# Mutating a minibinder against a phage gp6-like head-tail connector protein

The target was a phage gp6-like head-tail connector protein from Marinobacter sp., or possibly one domain of it. Its binding site was mostly helical and combined nonpolar side chains with polar and charged ones, several of them acidic.

Target sequence: MGLKPTVEPAIEPVSLGEVKDILRIDIGAQDSMLNSLIKAARITVEHEQKRQLITATWEHELDAFPAGDIVMPHPPLISVASISYEDLAGDTQTWAAANYQVNIASPRGTISPEPNVSYPSTESDRRNAITVTFDAGYGTAASSVPETTRLAIMMLAAHWHQNPEPVVVGMTAAEIPMHVQNLVDAESLKYF

Starting sequence of the 92-residue minibinder: SHNPDGYSDKQFYKIGMGIVQILAQFILKDNPKFDYKKNEKKLDKIIKEFIKEGKSISDLLDRIEKELEEDFKKAPHAKRILDKIKKLFNGR

Backbone model:
């Protein structure tokens, strides 16, 4: 089972100016550092919430169709662009959109066959036999992202700027401060 | 009760406490005599009351401003942060 980005988000959920305001920085000398911290903070919050924030396109790879619905990662699900699969002959096929329903109303998006439709047969010994291409996120504008999540990203970037040594996102030693964790939890998938 | 922002009780509590902790930290940075623990506990109780009353995050921000009015006078940067947070939640 795999998950990889194909179209990255076009913007960050918070601006450089917003973080500079929190830090009382009016000069440009630290802009490169602050932009890196904003990106790291956004990635950290996306990971903690199990969500996509600004709209991005992903491929979700599966070894086989499940017995039930396909549960999509990285909510909120916007749309399913395509489902492709390797058939029994090893040929790549597109499962036509008329064969399945996409439910975006639940906390995670799901895909199910239409009534009286079965999933296609696939090559049983092949890894990543199915690829679901999908768009996820709250929208393309920073204002589409929940206010609490935007505040969390701002405060996390500011915190790291004020506590620079040695914090590296994804290395497990860094602790998210409690005020940020509380904001992150408000929209976290693990609390739904 | 029905929260006007659409938040569950747990969401409201988490958001409220996160905001309280942010503001208290900025106040303490400018005023080392600020009693962080006492004010956090007081505001925790207010957040729980607001959950029961079905009040909004905007209502909570107004109440925090009132409860810490004298502290914000001694910590103008914290007041600026409060005003930015109020704009964020009122900006819809």
């Amino acid at each position: 089972m795999g998950l990889k980005p194909t179209v990255e988000p076009a913007i960050e959920p918070v601006s450089l100016g917003e973080v500079k305001d929190i830090l009382r920085i009016d000069i440009g000398a630290q802009d490169s550092m602050l932009n890196s911290l904003i990106k790291a903070a956004r990635i950290t919050v996306e990971h903690e919430q199990k969500r996509q924030l600004i709209t991005a396109t992903w491929e979700h790879e599966l070894d086989a169709f499940p017995a039930g619905d396909i549960v999509m990662p990285h909510p909120p699900l916007i749309s399913v662009a395509s489902i492709s699969y390797e058939d029994l002959a090893g040929d790549t096929q597109t499962w036509a959109a008329a064969n399945y329903q996409v439910n975006i109303a639940s906390p995670r998006g799901t895909i199910s066959p239409e009534p009286n439709v079965s999933y296609p047969s696939t090559e049983s010994d092949r890894r990543n036999a199915i690829t679901v291409t999908f768009d996820a996120g709250y929208g393309t504008a920073a204002s589409s992202v929940p206010e609490t999540t935007r505040l969390a990203i701002m405060m996390l970037a500011a915190h790291w700027h004020q506590n620079p040594e040695p914090v590296v996102v994804g290395m497990t030693a860094a602790e998210i401060p409690m005020h940020v964790q509380n904001l992150v939890d408000a929209e976290s998938l693990k609390y739904f | 009760s029905h929260n006007p922002d659409g938040y569950s009780d747990k969401q409201f509590y988490k958001i409220g406490m996160g905001i309280v902790q942010i503001l208290a930290q900025f106040i303490l940075k400018d005023n080392p005599k600020f009693d962080y623990k006492k004010n956090e506990k007081k505001l925790d109780k207010i957040i729980k009351e607001f959950i029961k009353e079905g009040k909004s995050i905007s209502d909570l921000l107004d109440r925090i401003e009132k409860e810490l009015e004298e502290d914000f006078k001694k910590a103008p940067h914290a007041k600026r942060i409060l005003d930015k947070i109020k704009k964020l939640f009122n900006g819809r």

In the starting design, helix 1 of the binder lay against target residues that included His179, Asn182, Asp185 and Ala186. Helix 4 reached target Asp21, Ile22, Arg24 and Glu147, and both helices touched target Thr148 and Leu151.

All structures and outcomes here were computed, and none was measured. Each trial mutated the best design so far, called the reference, and was compared with it.

## 1. Lys10 to Tyr

Binder Lys10, on helix 1, had no steady contact with the target. Given Lys10 to Tyr, the variant was expected to surpass the starting design in binding, and it became the reference.

The tyrosine lay against target Asp185 and Tyr191. Nearby, binder Gln11 gained a hydrogen bond to target Glu187, and binder Lys14 came into contact with target Ala186. The broad ring probably helped by adding contact surface where the flexible lysine had offered little.

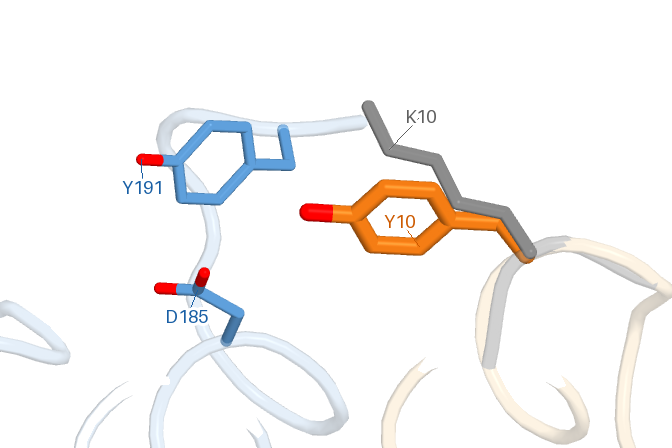
Lys10 to Tyr beside target Asp185 and Tyr191, with the old side chain in gray, the new one in orange and target residues in blue. These views use one predicted model apiece and draw its polar contacts as dashes; the discussion ignores those that don't recur across predictions.

## 2. Ile15 to Leu

Binder Ile15, on helix 1, rested against target Thr148 and Ala186. Ile15 to Leu left the design a weaker binder in the prediction, and the isoleucine stayed.

Leucine still reached target Thr148 but lost Ala186. The two side chains are equal in size and branch at different carbons, so shape probably determined whether both target residues could be reached.

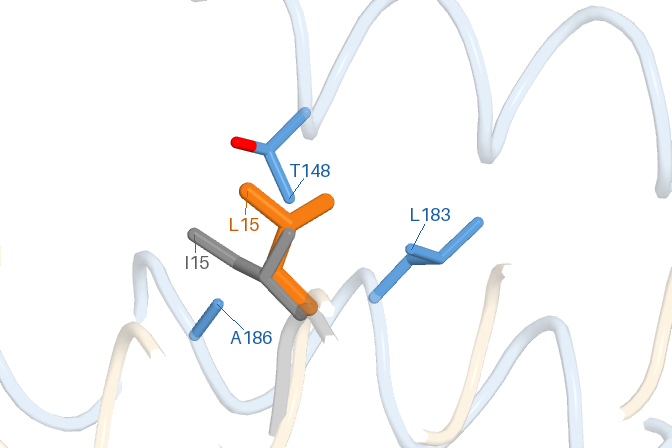
Ile15 to Leu, with target Thr148, Leu183 and Ala186.

## 3. Lys14 to Met

Binder Lys14, on helix 1, formed a hydrogen bond to target Asn182 and a salt bridge with Asp185, and lay against both of them and Ala186. The predicted binding outcome for Lys14 to Met, relative to the reference, was a large loss, and the mutation was dropped.

The variant could not be placed on the target with confidence, so its contacts were unknown. Methionine is long and flexible like lysine but lacks the charged amino group, which suggested that the polar interactions mattered.

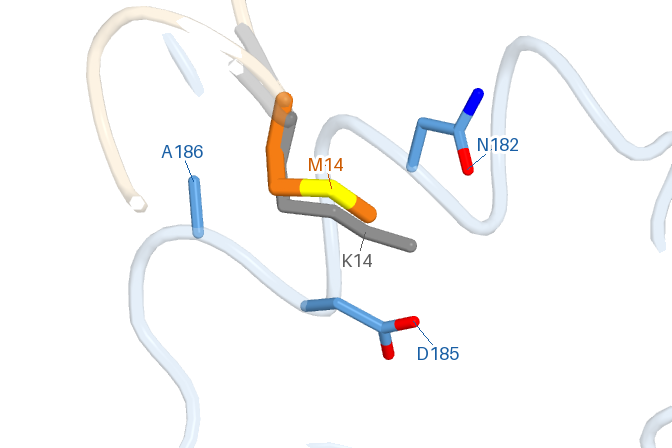
Lys14 to Met, with target Asn182, Asp185 and Ala186.

## 4. Lys29 to Arg

Binder Lys29, further along helix 1, formed a hydrogen bond to target Gln162. The model suggested that Lys29 to Arg left affinity about where it was, and the reference did not change.

Arginine only grazed target Gln162, and the hydrogen bond from binder Gln11 to target Glu187 disappeared. Neither bond therefore seemed to contribute much.

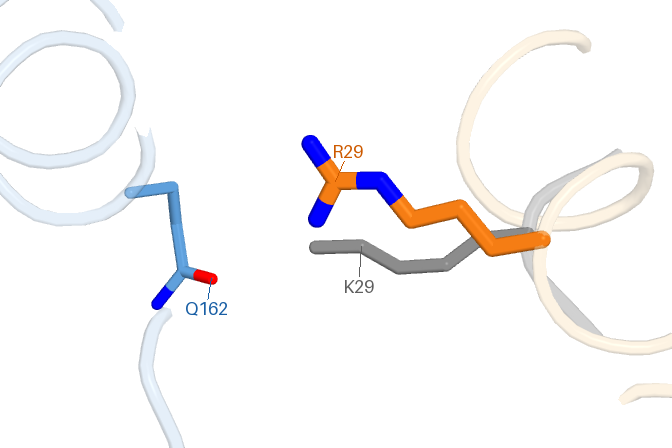
Lys29 to Arg, with target Gln162.

## 5. Gln25 to Leu

Binder Gln25, on helix 1, lay against target His179 and formed a hydrogen bond with it. Predicted binding by the Gln25 to Leu variant resembled that of the reference, which was retained.

Leucine kept the contact with target His179 without the hydrogen bond. Elsewhere, binder Leu88 met target Met154, while binder Gln11 lost touch with target Phe192. Either the hydrogen bond was worth little or nonpolar contact made up for it.

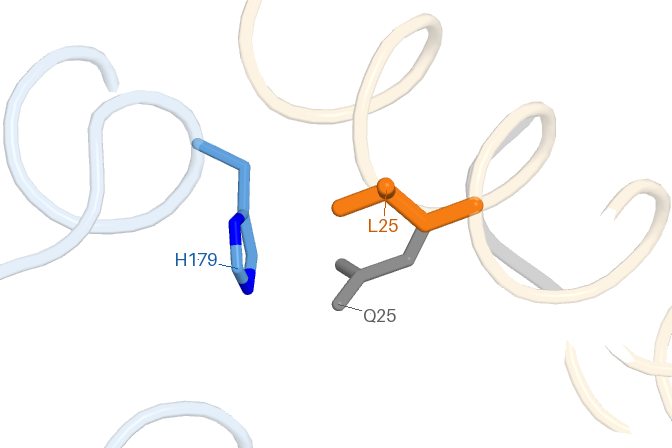
Gln25 to Leu, with target His179.

## 6. Lys14 to Ala and Ile22 to Leu

This trial combined Lys14 to Ala with Ile22 to Leu, both on binder helix 1. The lysine had engaged target Asn182, Asp185 and Ala186, and the isoleucine had sat against target Leu151, Met155 and His179. Given both mutations, the variant was expected to fall far short of the reference in binding, and neither was kept.

No reliable arrangement of the complex emerged. Alanine cannot supply the salt bridge or side-chain hydrogen bond of lysine, which was a plausible cause, but this trial alone could not separate the two mutations.

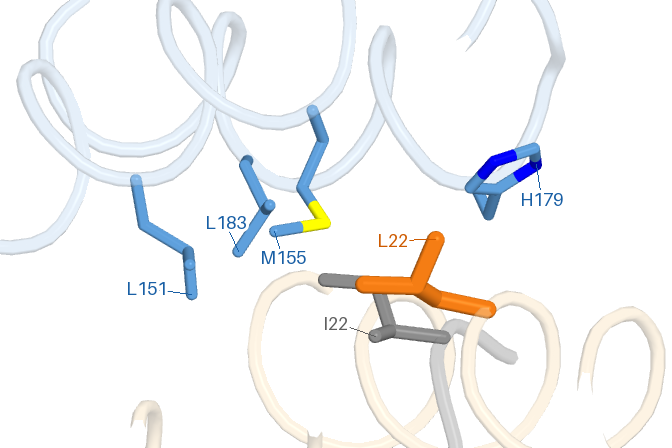
Binder Ile22 to Leu, with target Leu151, Met155, His179 and Leu183.

## 7. Lys14 to Leu

Lys14 to Leu put a branched hydrocarbon in place of the binder residue that bonded to target Asn182 and Asp185 and touched Ala186. It left the design a much weaker binder in the model and was discarded.

Leucine touched all three target residues but made neither polar interaction. Binder Gln11 also lost its contacts with target Glu187 and Phe192, and binder Arg92 lost a salt bridge with target Glu147. Together with the methionine result, this implied that position 14 needed lysine's charge and hydrogen bonding as well as its bulk.

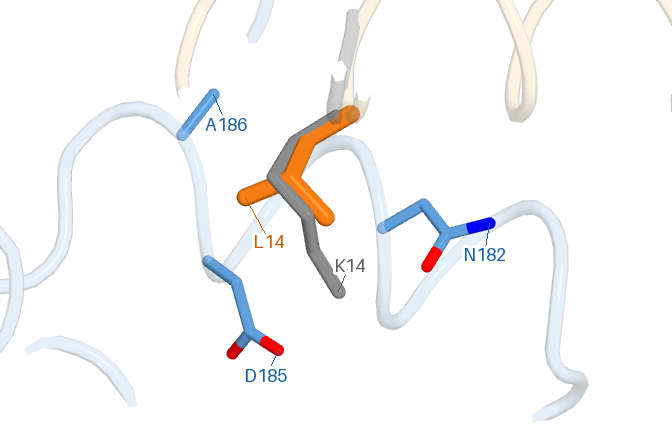
Lys14 to Leu, with target Asn182, Asp185 and Ala186.

## 8. Gly18 to Ser

Binder Gly18, on helix 1, made only glancing contact with target His179, Asn182 and Leu183. Against the reference, the computed binding outcome for Gly18 to Ser was a large loss, so the glycine remained.

Serine pressed against target His179 and Leu183 and formed a hydrogen bond to the His179 backbone. Helix 4 gained contacts too, but binder Gln11 lost target Glu187 and Phe192, and binder Lys14 no longer packed against target Asp185. A side chain in this narrow space may have shifted helix 1 at a cost that outweighed the new contacts.

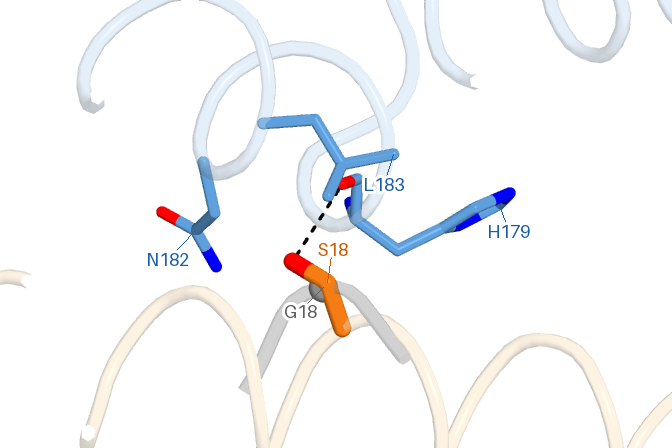
Gly18 to Ser, with target His179, Asn182 and Leu183.

## 9. Ile22 to Leu

Binder Ile22, which contacted target Leu151, Met155 and His179, was now mutated alone. The model suggested that Ile22 to Leu left affinity lower than that of the reference, and it was not adopted.

Leucine touched the same residues, so the contacts did not explain the loss, although its different branching may have fitted less snugly. The loss was smaller than in trial 6, consistent with Lys14 to Ala having done additional harm there.

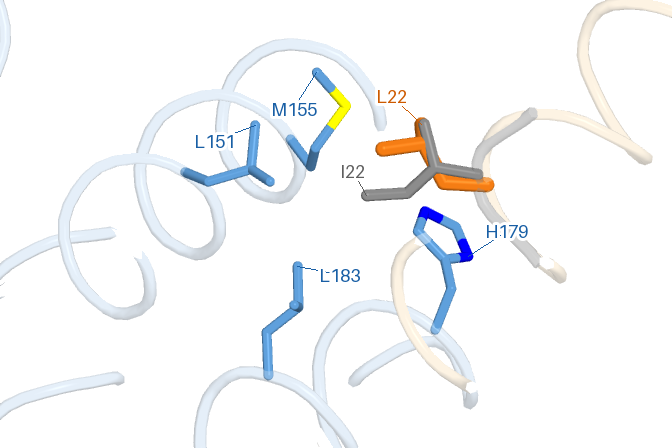
Binder Ile22 to Leu, with target Leu151, Met155, His179 and Leu183.

## 10. Ile81 to Leu

Binder Ile81, on helix 4, rested on the target's Ile22. Modelled binding by the Ile81 to Leu variant trailed that of the reference, which stood.

Leucine merely brushed target Ile22 and Met155. Binder His77 lost its hydrogen bond to the backbone of target Ile22 and gained one to target Arg24. The changed branching probably loosened the nonpolar fit around target Ile22.

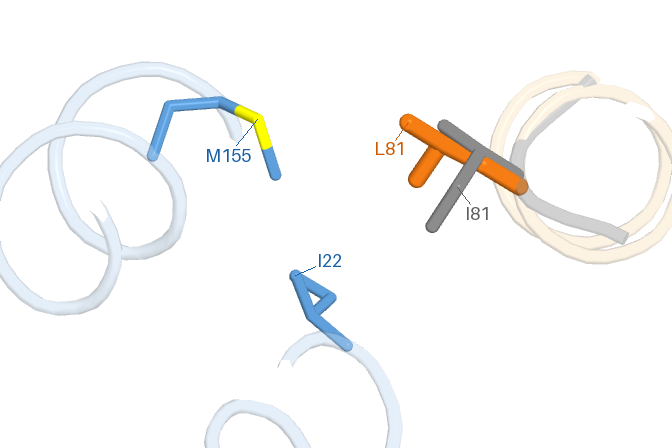
Ile81 to Leu, with target Ile22 and Met155.

## 11. Ile85 to Tyr

Binder Ile85, on helix 4, lay against target Leu151. Given Ile85 to Tyr, the variant was expected to bind far less well than the reference, and it was set aside.

Tyrosine still touched target Leu151, but binder Leu88 no longer did, and binder Phe89 and Arg92 lost their packing against target Glu147. The larger ring likely crowded the site and displaced the end of the helix.

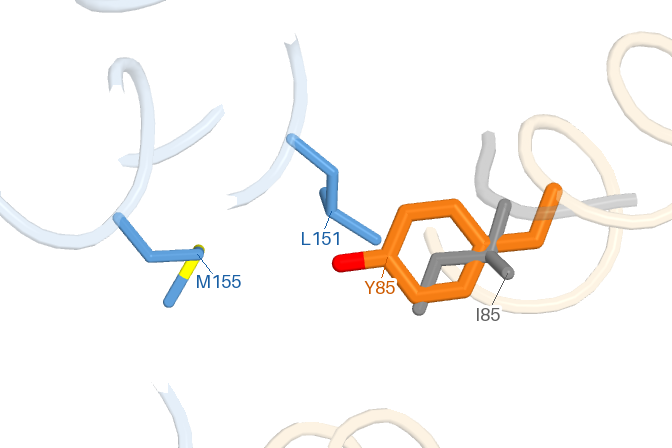
Ile85 to Tyr, with target Leu151 and Met155.

## 12. Gln11 to Tyr

Binder Gln11, on helix 1, formed hydrogen bonds to target Glu187 and the backbone of Ala186, and touched target Ala186 and Phe192. Gln11 to Tyr left the design a far weaker binder by prediction, and the glutamine was kept.

The position of this variant on the target was uncertain, so no contacts could be assigned. A rigid ring probably could not fit the space or reproduce the amide's hydrogen bond to the target backbone.

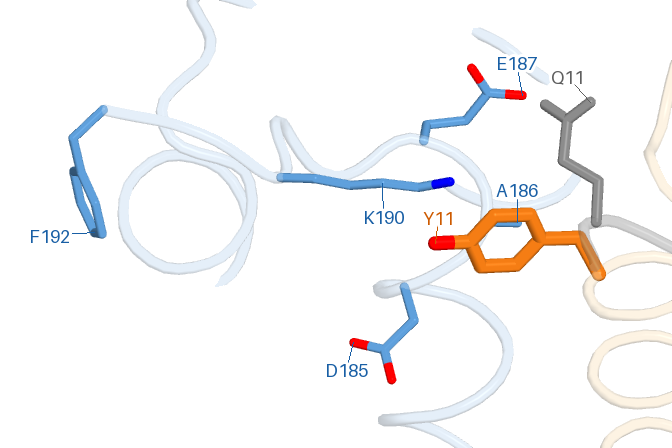
Gln11 to Tyr, with target Asp185, Ala186, Glu187, Lys190 and Phe192.

## 13. Gly18 to Ala

Gly18 to Ala added a methyl group where the binder skimmed target His179, Asn182 and Leu183. The predicted binding outcome, compared with the reference, was a loss, and glycine again stayed.

Alanine settled against target His179 and Leu183, while the hydrogen bonds from binder Gln11 to target Glu187 and from binder Gln25 to target His179 were lost. Alanine cost less than the larger serine, which supported the idea that helix 1 passed too close to the target here to accommodate a side chain.

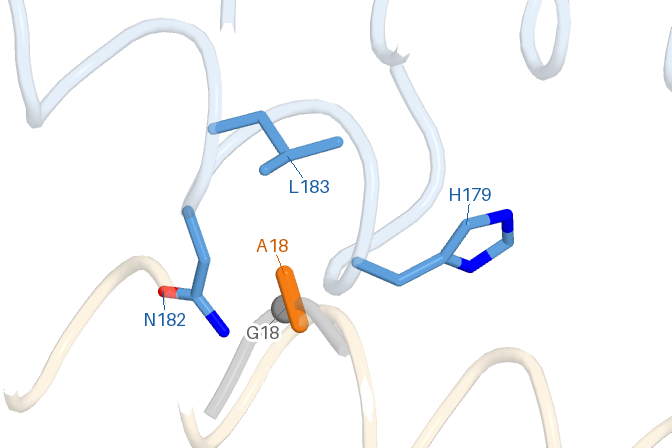
Gly18 to Ala, with target His179, Asn182 and Leu183.

## 14. Gln21 to Thr

Binder Gln21, on helix 1, lay against target Met178 and His179 and formed hydrogen bonds to target Asn182 and the His179 backbone. The model suggested that Gln21 to Thr left affinity far lower than before, and the reference was unchanged.

Threonine retained only the packing against target His179. Although polar, it was probably too short to reach either hydrogen-bond partner, and it is also less suited to a helix.

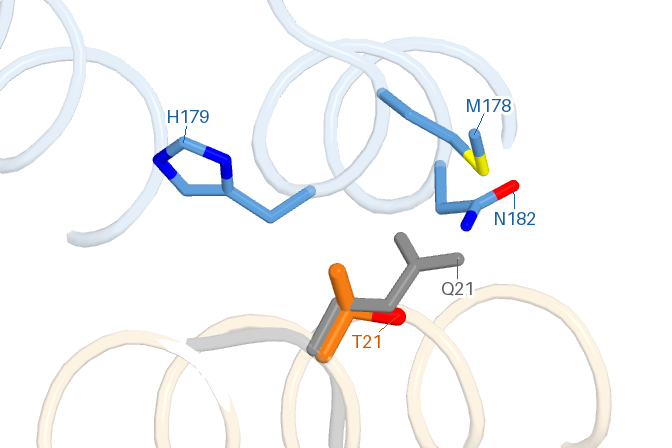
Gln21 to Thr, with target Met178, His179 and Asn182.

## 15. Arg80 to His and Lys84 to Met

Arg80 to His and Lys84 to Met were made together on binder helix 4. In the reference, Arg80 sat near the like charge of target Arg24, and Lys84 formed a salt bridge with target Asp21. Predicted binding by the double variant surpassed that of the reference, so both mutations joined Tyr10 in a new reference.

Binder His80 lay against target Asp21 and formed a hydrogen bond with it, while binder Met84 gave up the salt bridge and rested on target Ile22. Binder Lys29 lost its bond to target Gln162. Reduced charge repulsion and added nonpolar contact were both plausible causes, but neither mutation was tested alone.

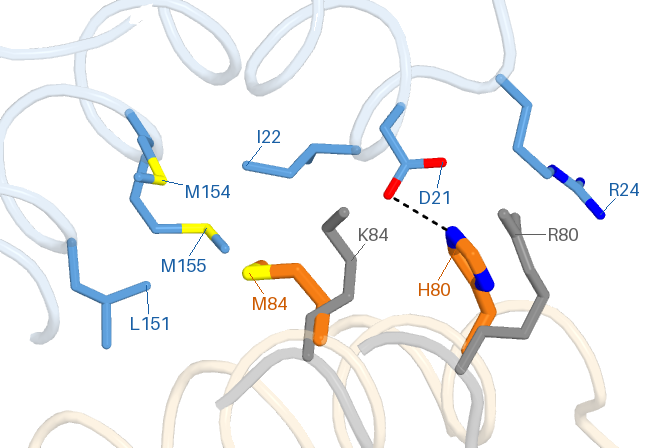
Arg80 to His and Lys84 to Met, with target Asp21, Ile22, Arg24, Leu151, Met154 and Met155.

## 16. Gln25 to Glu

Gln25 to Glu replaced the binder amide that touched and hydrogen-bonded to target His179 with a carboxylate of similar size. Given this mutation, the variant was expected to surpass the reference in binding, and it was carried forward.

Glutamate made only faint contact with target His179, so the contacts did not account for the gain. Since leucine had been tolerated here, the original hydrogen bond seemed dispensable. The negative charge may have added an attraction, particularly if the histidine was partly protonated.

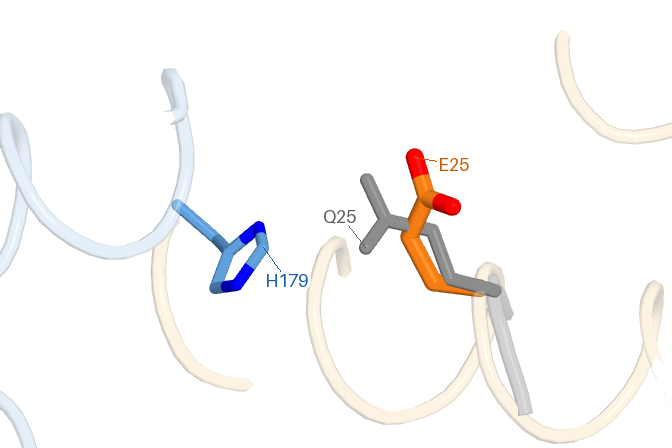
Gln25 to Glu, with target His179.

## The final design

The best design came from trial 16 and carried Lys10 to Tyr, Gln25 to Glu, Arg80 to His and Lys84 to Met. It was predicted to bind far better than the starting design, and its interface was modelled with confidence. In this complex, binder Tyr10 lay against target Asp185 and formed a hydrogen bond to target Lys190.

Final sequence: SHNPDGYSDYQFYKIGMGIVQILAEFILKDNPKFDYKKNEKKLDKIIKEFIKEGKSISDLLDRIEKELEEDFKKAPHAKHILDMIKKLFNGR

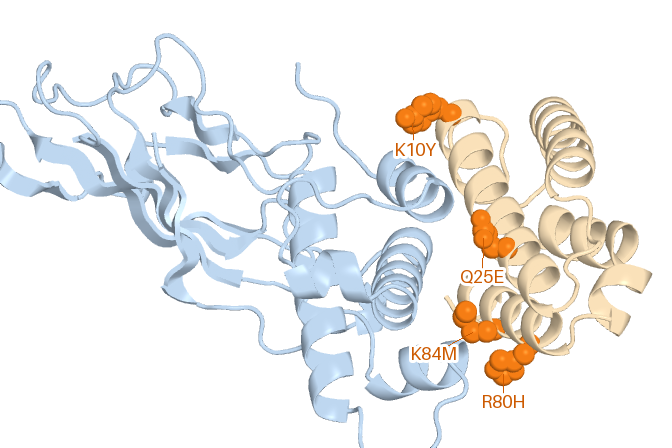
The final complex, with the target in pale blue, the binder in pale orange and side chains that differ from the start as orange spheres.

## What the target wanted from a binder

On binder helix 1, the predictions favored long polar side chains matched to specific partners: Gln11 to the backbone of target Ala186, Lys14 to target Asn182 and Asp185, and Gln21 to target His179 and Asn182. They also favored tyrosine at position 10, glutamate at 25 and glycine at 18, where the helix passed close to the target.

For nonpolar contact, they favored isoleucine at binder positions 15, 22, 81 and 85, covering target Ile22, Thr148, Leu151, Met155 and Ala186. Near target Asp21, Ile22 and Arg24, the binder pair His80 and Met84 was preferred to two positive charges. Binder His77, Leu88, Phe89 and Arg92 also contacted the target but were never mutated.

The predictions argued against nonpolar replacements for binder Lys14, shortening Gln21, adding a side chain at 18, placing tyrosine at 11 or 85, and exchanging isoleucine for leucine at 15, 22 or 81.